# Nanobody design review: a helical site on an ANTAR domain protein

The target, an ANTAR domain-containing protein from Mycobacteriaceae, presents a largely helical site where nonpolar side chains lie among glutamines, arginines and an aspartate. A binder has to cover the greasy surface while compensating any polar groups it takes out of water.

Target sequence: MFHRSAGGRMRAEGVPPLDGRRALDLAEGILIGLRRCSVQQAFDELVTVARRHKVTVLAVASALVELATDAPAVPGHGLEVRAAVQVEWGQLLRSGGVPRLAAG

Starting nanobody: EVQLLESGGGLVQPGGSLRLSCAASGRTSDIVIGAWFRQAPGKERELVSEIGVSGATNYADSVKGRFTISRDNSKNTLYLQMNSLKPEDTAVYYCNALTIRNFTLTDYWGQGTLVTVSS

In silico complex, binder last:
Amino acid sequence: MFHRSAGGRMRAEGVPPLDGRRALDLAEGILIGLRRCSVQQAFDELVTVARRHKVTVLAVASALVELATDAPAVPGHGLEVRAAVQVEWGQLLRSGGVPRLAAG
Amino acid sequence: EVQLLESGGGLVQPGGSLRLSCAASGRTSDIVIGAWFRQAPGKERELVSEIGVSGATNYADSVKGRFTISRDNSKNTLYLQMNSLKPEDTAVYYCNALTIRNFTLTDYWGQGTLVTVSS
């Protein structure tokens, strides 16, 4: 159980497990940042990718967030959707990021 | 819930044109993608074209330059203008609406309209 005591549990290091709403919001934000597009355009893109690959939009959004944050893959879970997201956005993520160490 | 009614299919000679229409009713404000799919005999249903909330469009490579998707939001109607038709365009064409409600995506489909391209 999490609570807001002064010593507050940073188990939340403070990222709860993704749910549908949070995953969609974060994925849209990632696309807006990389493409400089509208919220509607980011949403359209997520939906069209999900349809193209015959996966759910929530699975696509979650996998995009995982790819963008370099999160470890869950074993035996979402391999097909993770491959689809890599195909669709892998290059965008590599080209749109500013390497932290490259500036230093 | 959304209901979709297609019209405009038929028999046409190669090189001819057809315009498909799809009238949507019900909770049309929930629609986030309007699309056309087609299914030829013995093949899987495939995406032909789609248009999103932003107005962005996508087309299958086989129809680019020949087909144009559009919508009239005041009439809740989706269109597919098909020009330079080829025998390989013969298929049942389905209108599709993808809706969102409470972060849940749901597809709705029309019953389909047959397009036959033959001499």

Numbering is sequential along each chain and follows no antibody scheme. All structures and effects of replacements are inferred from computation, not measured.

## Ser54Lys

From what the model says, Ser54Lys likely diminishes binding greatly. In CDR2, the serine lies against target Gln40 and Gln41 and hydrogen-bonds to Asp44 through both backbone and side chain. The candidate has no reliable pose. Although lysine complements the aspartate's charge, it probably cannot reproduce the short hydroxyl's geometry.

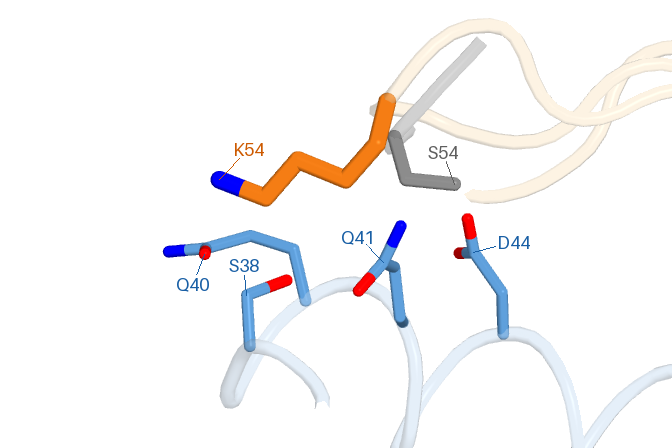
Ser54Lys laid onto the earlier pose, with the old side chain gray, the new one orange, and target Gln40, Gln41 and Asp44 blue. Only one of the repeated predictions is pictured each time, with dashes for its possible hydrogen bonds; the text counts only contacts that most of the models share.

## Asn96Leu

After Asn96Leu, predicted affinity is lower. This CDR3 asparagine hydrogen-bonds to target Arg51. Leucine is similar in size but cannot accept that bond, which may be why the candidate's placement is uncertain.

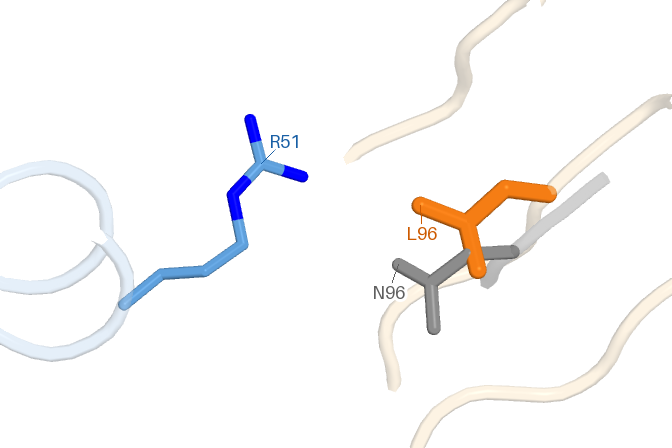
Asn96Leu beside target Arg51.

## Val32Ile/Phe103Gln

The Val32Ile/Phe103Gln change seems to hurt predicted binding badly. Binder Val32 in CDR1 touches target Phe43, while binder Phe103 in CDR3 rests on target Arg21 and Leu24. No dependable pose emerges. Isoleucine could crowd its neighbour, and glutamine gives up an aromatic surface, but their effects cannot be separated.

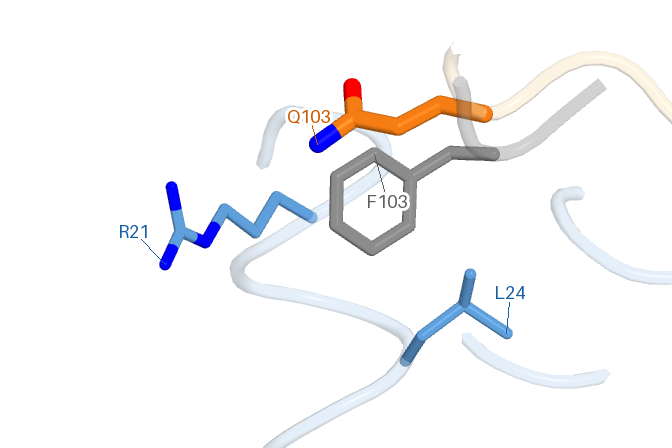
Phe103Gln overlaid on the earlier pose, near target Arg21 and Leu24.

## Glu50Lys/Phe103Tyr

The Glu50Lys/Phe103Tyr candidate is predicted to associate far less readily than the running best. Binder Glu50 in CDR2 forms a salt bridge with target Arg51 and touches Thr48, so lysine would bring like charges together. That is a plausible cause, though the pose is unresolved and the tyrosine's hydroxyl near target Leu24 may also matter.

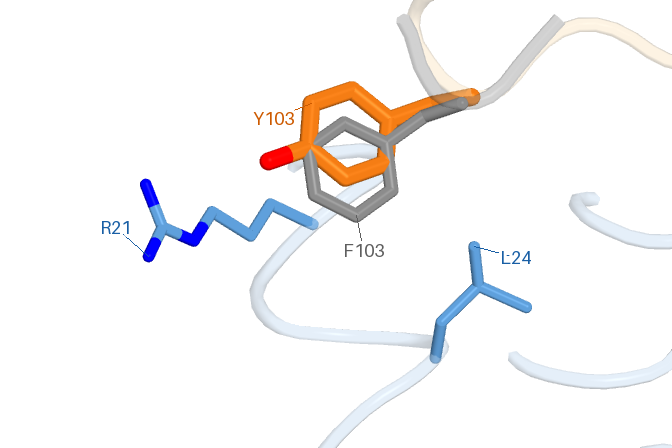
Phe103Tyr overlaid on the earlier pose, near target Arg21 and Leu24.

## Ser54Thr/Leu98Pro

If the binder takes on Ser54Thr/Leu98Pro, its engagement is expected to be severely impaired. Threonine keeps a hydroxyl for target Asp44 but adds a methyl group. Proline replaces a CDR3 leucine that contacts target Val47, and it also constrains the backbone. Either could account for the lack of a settled pose.

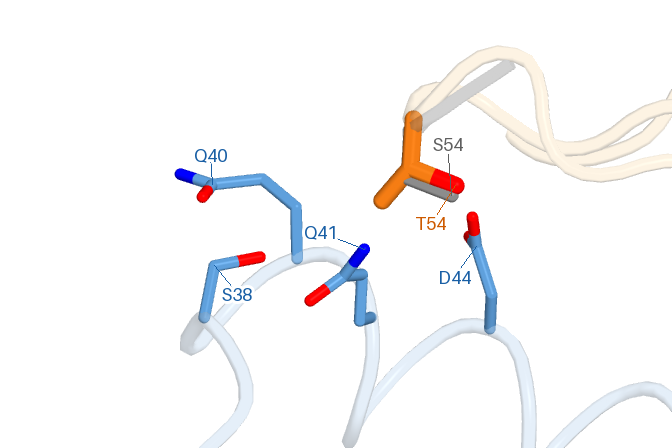
Ser54Thr placed on the earlier pose, among target Gln40, Gln41 and Asp44.

## Ser54Ala/Leu98Arg

The model suggests that Ser54Ala/Leu98Arg sharply diminishes binding. Alanine removes the hydroxyl that bonds to target Asp44, while arginine would bring charge to target Val47, close to the already positive Arg51. Both look unfavorable, but there is no trustworthy pose to distinguish them.

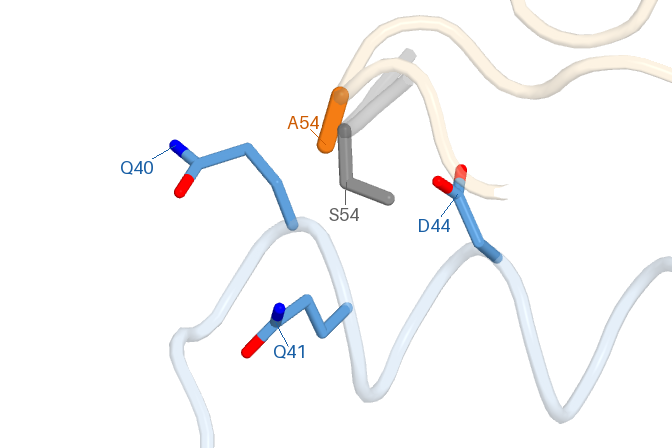
Ser54Ala placed on the earlier pose, among target Gln40, Gln41 and Asp44.

## Asn96Phe

With Asn96Phe, computed affinity is much lower. Phenylalanine cannot make the hydrogen bond to target Arg51, and the candidate finds no convincing placement. Both nonpolar replacements here fare poorly, suggesting that the polar amide matters, with the ring's bulk perhaps an added cost.

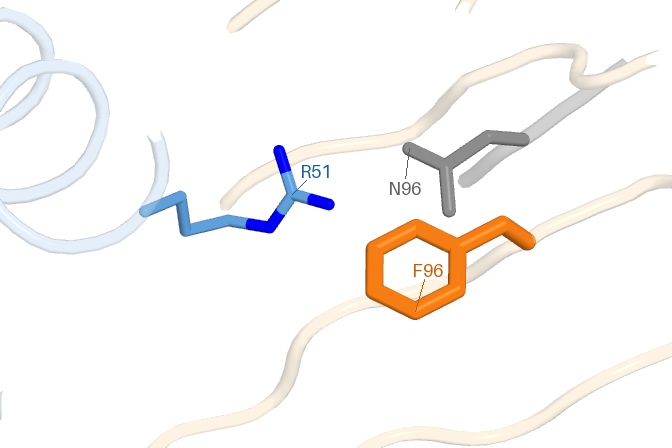
Asn96Phe beside target Arg51.

## Ser54Arg/Asp107Phe

Ser54Arg/Asp107Phe appears to hurt modelled binding greatly. It removes both the serine's side-chain bond to target Asp44 and the salt bridge from CDR3 Asp107 to target Arg51. Either loss could unsettle the complex, whose arrangement is now uncertain. The starting nanobody remains the running best.

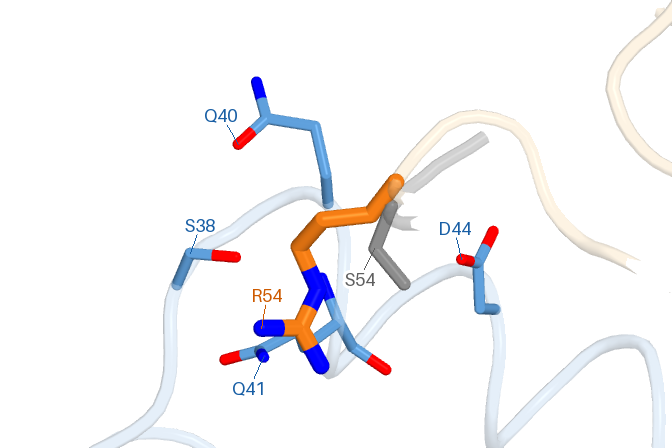
Ser54Arg superimposed on the earlier pose, with target Gln40, Gln41 and Asp44.

## Val53Phe/Phe103Trp

The Val53Phe/Phe103Trp candidate is predicted to associate far more readily and becomes the running best. In CDR2, Phe53 keeps the valine's contact with target Gln40 and backbone bond to Asp44, and it also reaches target Phe2 and Phe43.

Binder Trp103 retains target Arg21 and Leu24, adds Ala6, Gly20 and Leu58, and forms a backbone-to-backbone hydrogen bond with target Val57. Binder Leu105 also gains contact with target Val47. The larger rings probably cover the nonpolar surface more fully, although neither can take the credit alone.

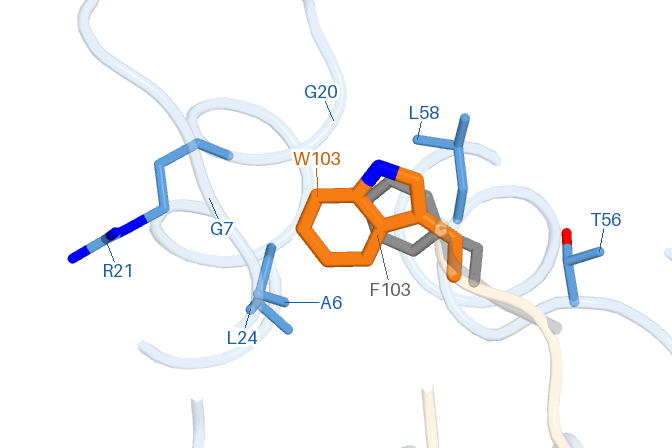
Phe103Trp with the old binder laid onto the new pose, near target Ala6, Gly20, Arg21, Leu24 and Leu58.

## Ile100Leu

If the binder takes on Ile100Leu, its engagement is expected to be enhanced. In the running best, this CDR3 isoleucine touches target Val57, whereas leucine touches both Val57 and Phe43. Moving the branch point outward apparently lets a side chain of the same size span the two. Leu100 is carried forward.

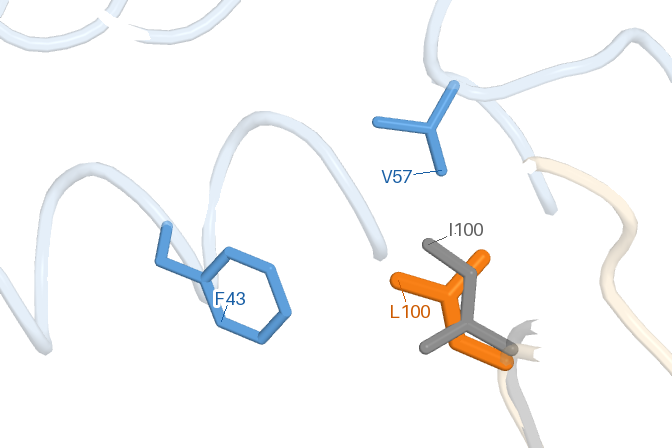
Ile100Leu with target Phe43 and Val57.

## Leu100Phe/Leu105Ala

According to the model, Leu100Phe/Leu105Ala likely weakens binding a great deal. CDR3 Leu105 lies across target Val47, Ala50, Arg51 and Val57, a patch too broad for alanine. Phenylalanine may meanwhile overfill the space by target Phe43 and Val57. Without a reliable pose, both explanations are tentative, and both leucines stay.

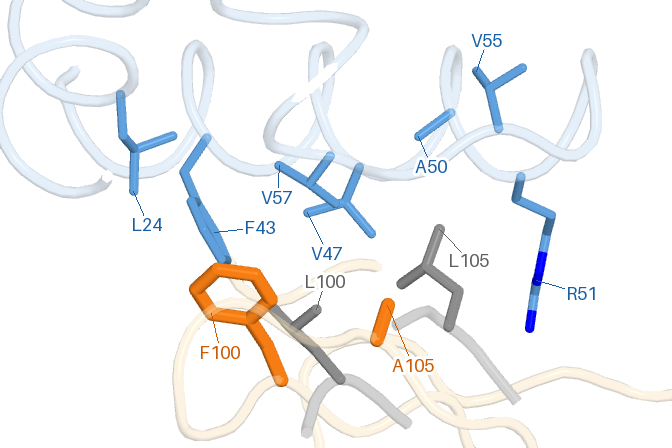
Leu100Phe/Leu105Ala with target Phe43, Val47, Ala50, Arg51 and Val57.

## Ser54Asn/Asn96Pro

After Ser54Asn/Asn96Pro, predicted affinity is far lower, and neither replacement is kept. Asparagine is polar but may not fit against target Asp44 as serine does. Proline removes the amide that bonds to target Arg51 and may distort the base of CDR3. The model cannot place this candidate with confidence.

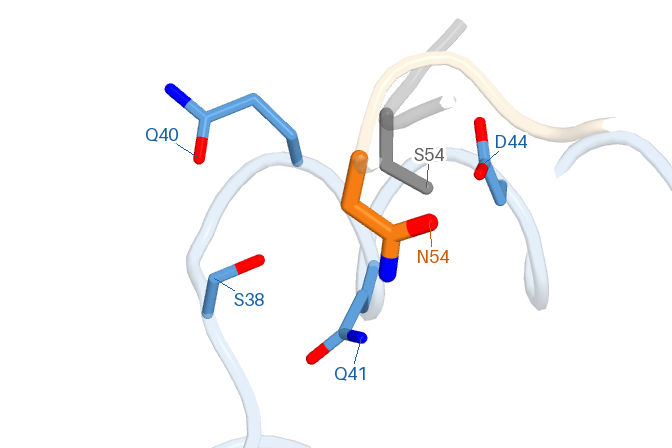
Ser54Asn superimposed on the earlier pose, with target Gln40, Gln41 and Asp44.

## Gly52Lys/Trp103Phe

The Gly52Lys/Trp103Phe change seems to help predicted binding, and both replacements are carried forward. CDR2 Gly52 only grazes target Asp44, whereas lysine rests against it, though without a modelled salt bridge. Binder Phe103 keeps target Gly20, Leu24, Leu58 and the backbone bond to Val57, but loses packing against Arg21 and Val57. Filling the space at position 52 may outweigh the smaller ring's lost coverage.

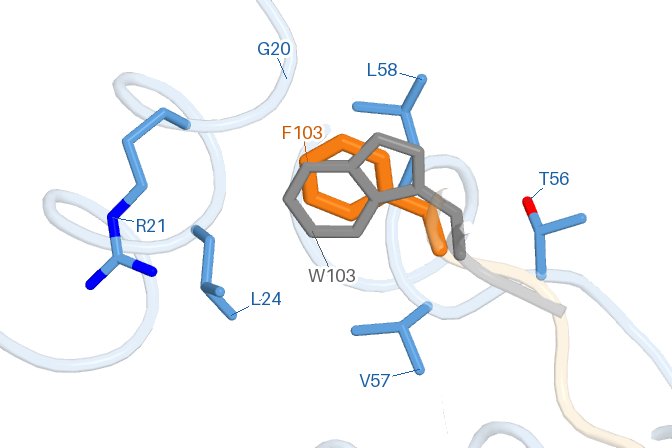
Trp103Phe with target Gly20, Arg21, Leu24, Val57 and Leu58.

## Phe53Tyr/Ser54Glu

The Phe53Tyr/Ser54Glu candidate is modelled as associating far less readily than the running best and is dropped. Glutamate would put a negative charge beside target Asp44 in place of a hydrogen-bond donor. Tyrosine adds a hydroxyl to the ring lying on target Gln40 and Phe43. Repulsion is the simpler explanation, but no firm pose supports it.

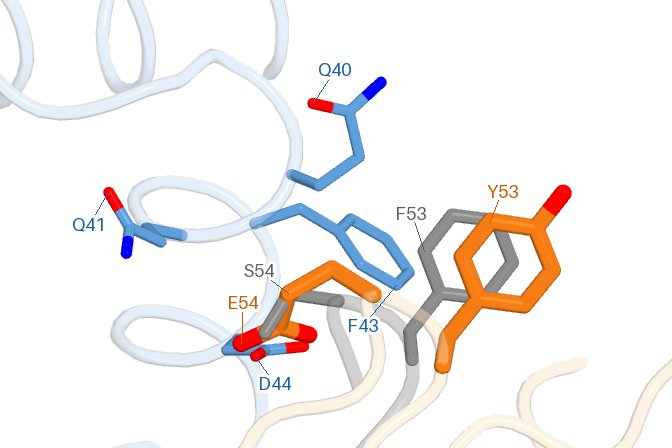
Phe53Tyr/Ser54Glu laid onto the earlier pose, with target Gln40, Gln41, Phe43 and Asp44.

## Lys52Leu/Leu98Gly

If the binder takes on Lys52Leu/Leu98Gly, its engagement is expected to be impaired, so the running best stands. Leucine at 52 keeps target Asp44 and adds Thr48. Binder Leu98, which by now lies against target Arg51, gives way to a glycine with no lasting contact, although binder Ile33 picks up that arginine. Lost packing or a looser CDR3 may outweigh the added contacts.

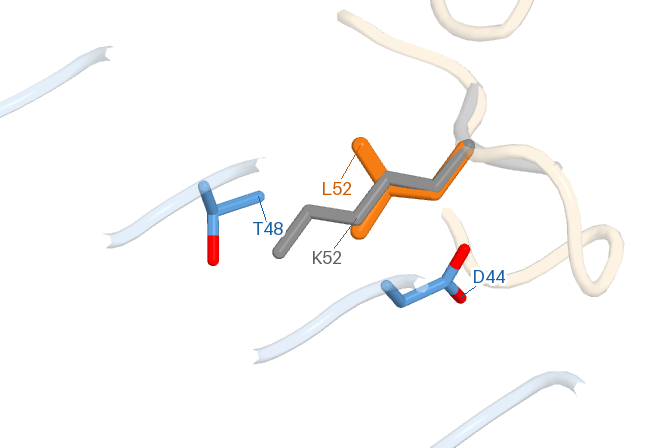
Lys52Leu with the old binder laid onto the new pose, beside target Asp44 and Thr48.

## Lys52Tyr/Phe103Trp

From what the model says, Lys52Tyr/Phe103Trp likely enhances binding, and both replacements are kept. Tyrosine covers target Thr48 as well as Asp44. Tryptophan regains packing against target Arg21 and Val57 while preserving the phenylalanine's contacts and backbone bond. Broader coverage at either position could explain the gain.

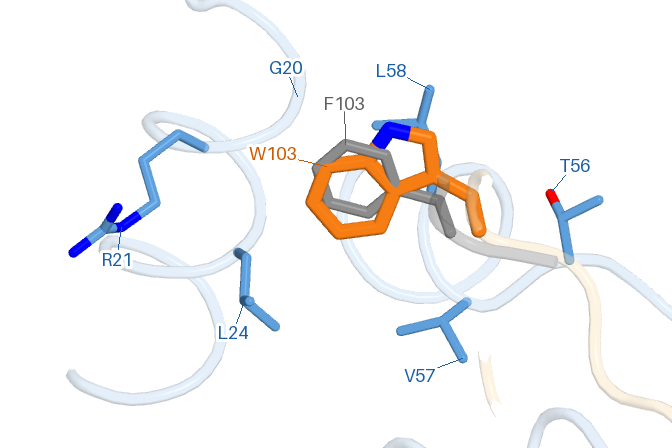
Phe103Trp with target Gly20, Arg21, Leu24, Val57 and Leu58.

## Gly52Tyr/Val53Phe/Ile100Leu/Phe103Trp

The overall best design carries these replacements. It has a confidently modelled interface and is predicted to bind far better than the starting nanobody.

Final sequence: EVQLLESGGGLVQPGGSLRLSCAASGRTSDIVIGAWFRQAPGKERELVSEIYFSGATNYADSVKGRFTISRDNSKNTLYLQMNSLKPEDTAVYYCNALTLRNWTLTDYWGQGTLVTVSS

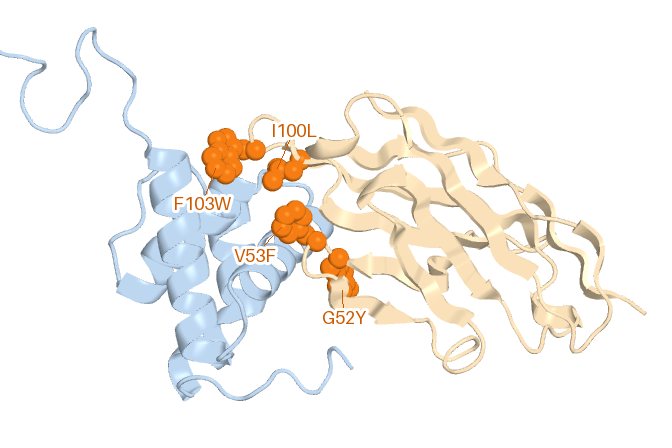
The whole final complex, with the target pale blue, the binder pale orange and the side chains that differ from the start as orange spheres.

## What this target wants from a binder

The predictions favor broad nonpolar coverage from CDR3. Binder Leu100 spans target Phe43 and Val57, binder Leu105 covers the patch around target Val47, and binder Leu98 lies against target Arg51. An aromatic residue at binder position 103 covers target Leu24 and Leu58 while its backbone bonds to Val57. Tryptophan reaches furthest, but phenylalanine also appears in an improved candidate. Only Ile100Leu shows a benefit in isolation.

In CDR2, the predictions favor a substantial side chain at 52 over target Asp44 and Thr48, phenylalanine at 53 against target Phe43, and serine at 54 bonding to target Asp44. Every candidate replacing that serine fares much worse, although only lysine is tested alone.

Near target Arg51, they favor keeping binder Glu50 acidic and Asn96 polar, though the asparagine's hydrogen bond is not among the final contacts. They disfavor nonpolar residues at binder position 96. On the weaker evidence of paired replacements, they also disfavor like charges facing target Asp44 or Arg51, prolines at binder positions 96 and 98, and trimming binder Leu98 or Leu105.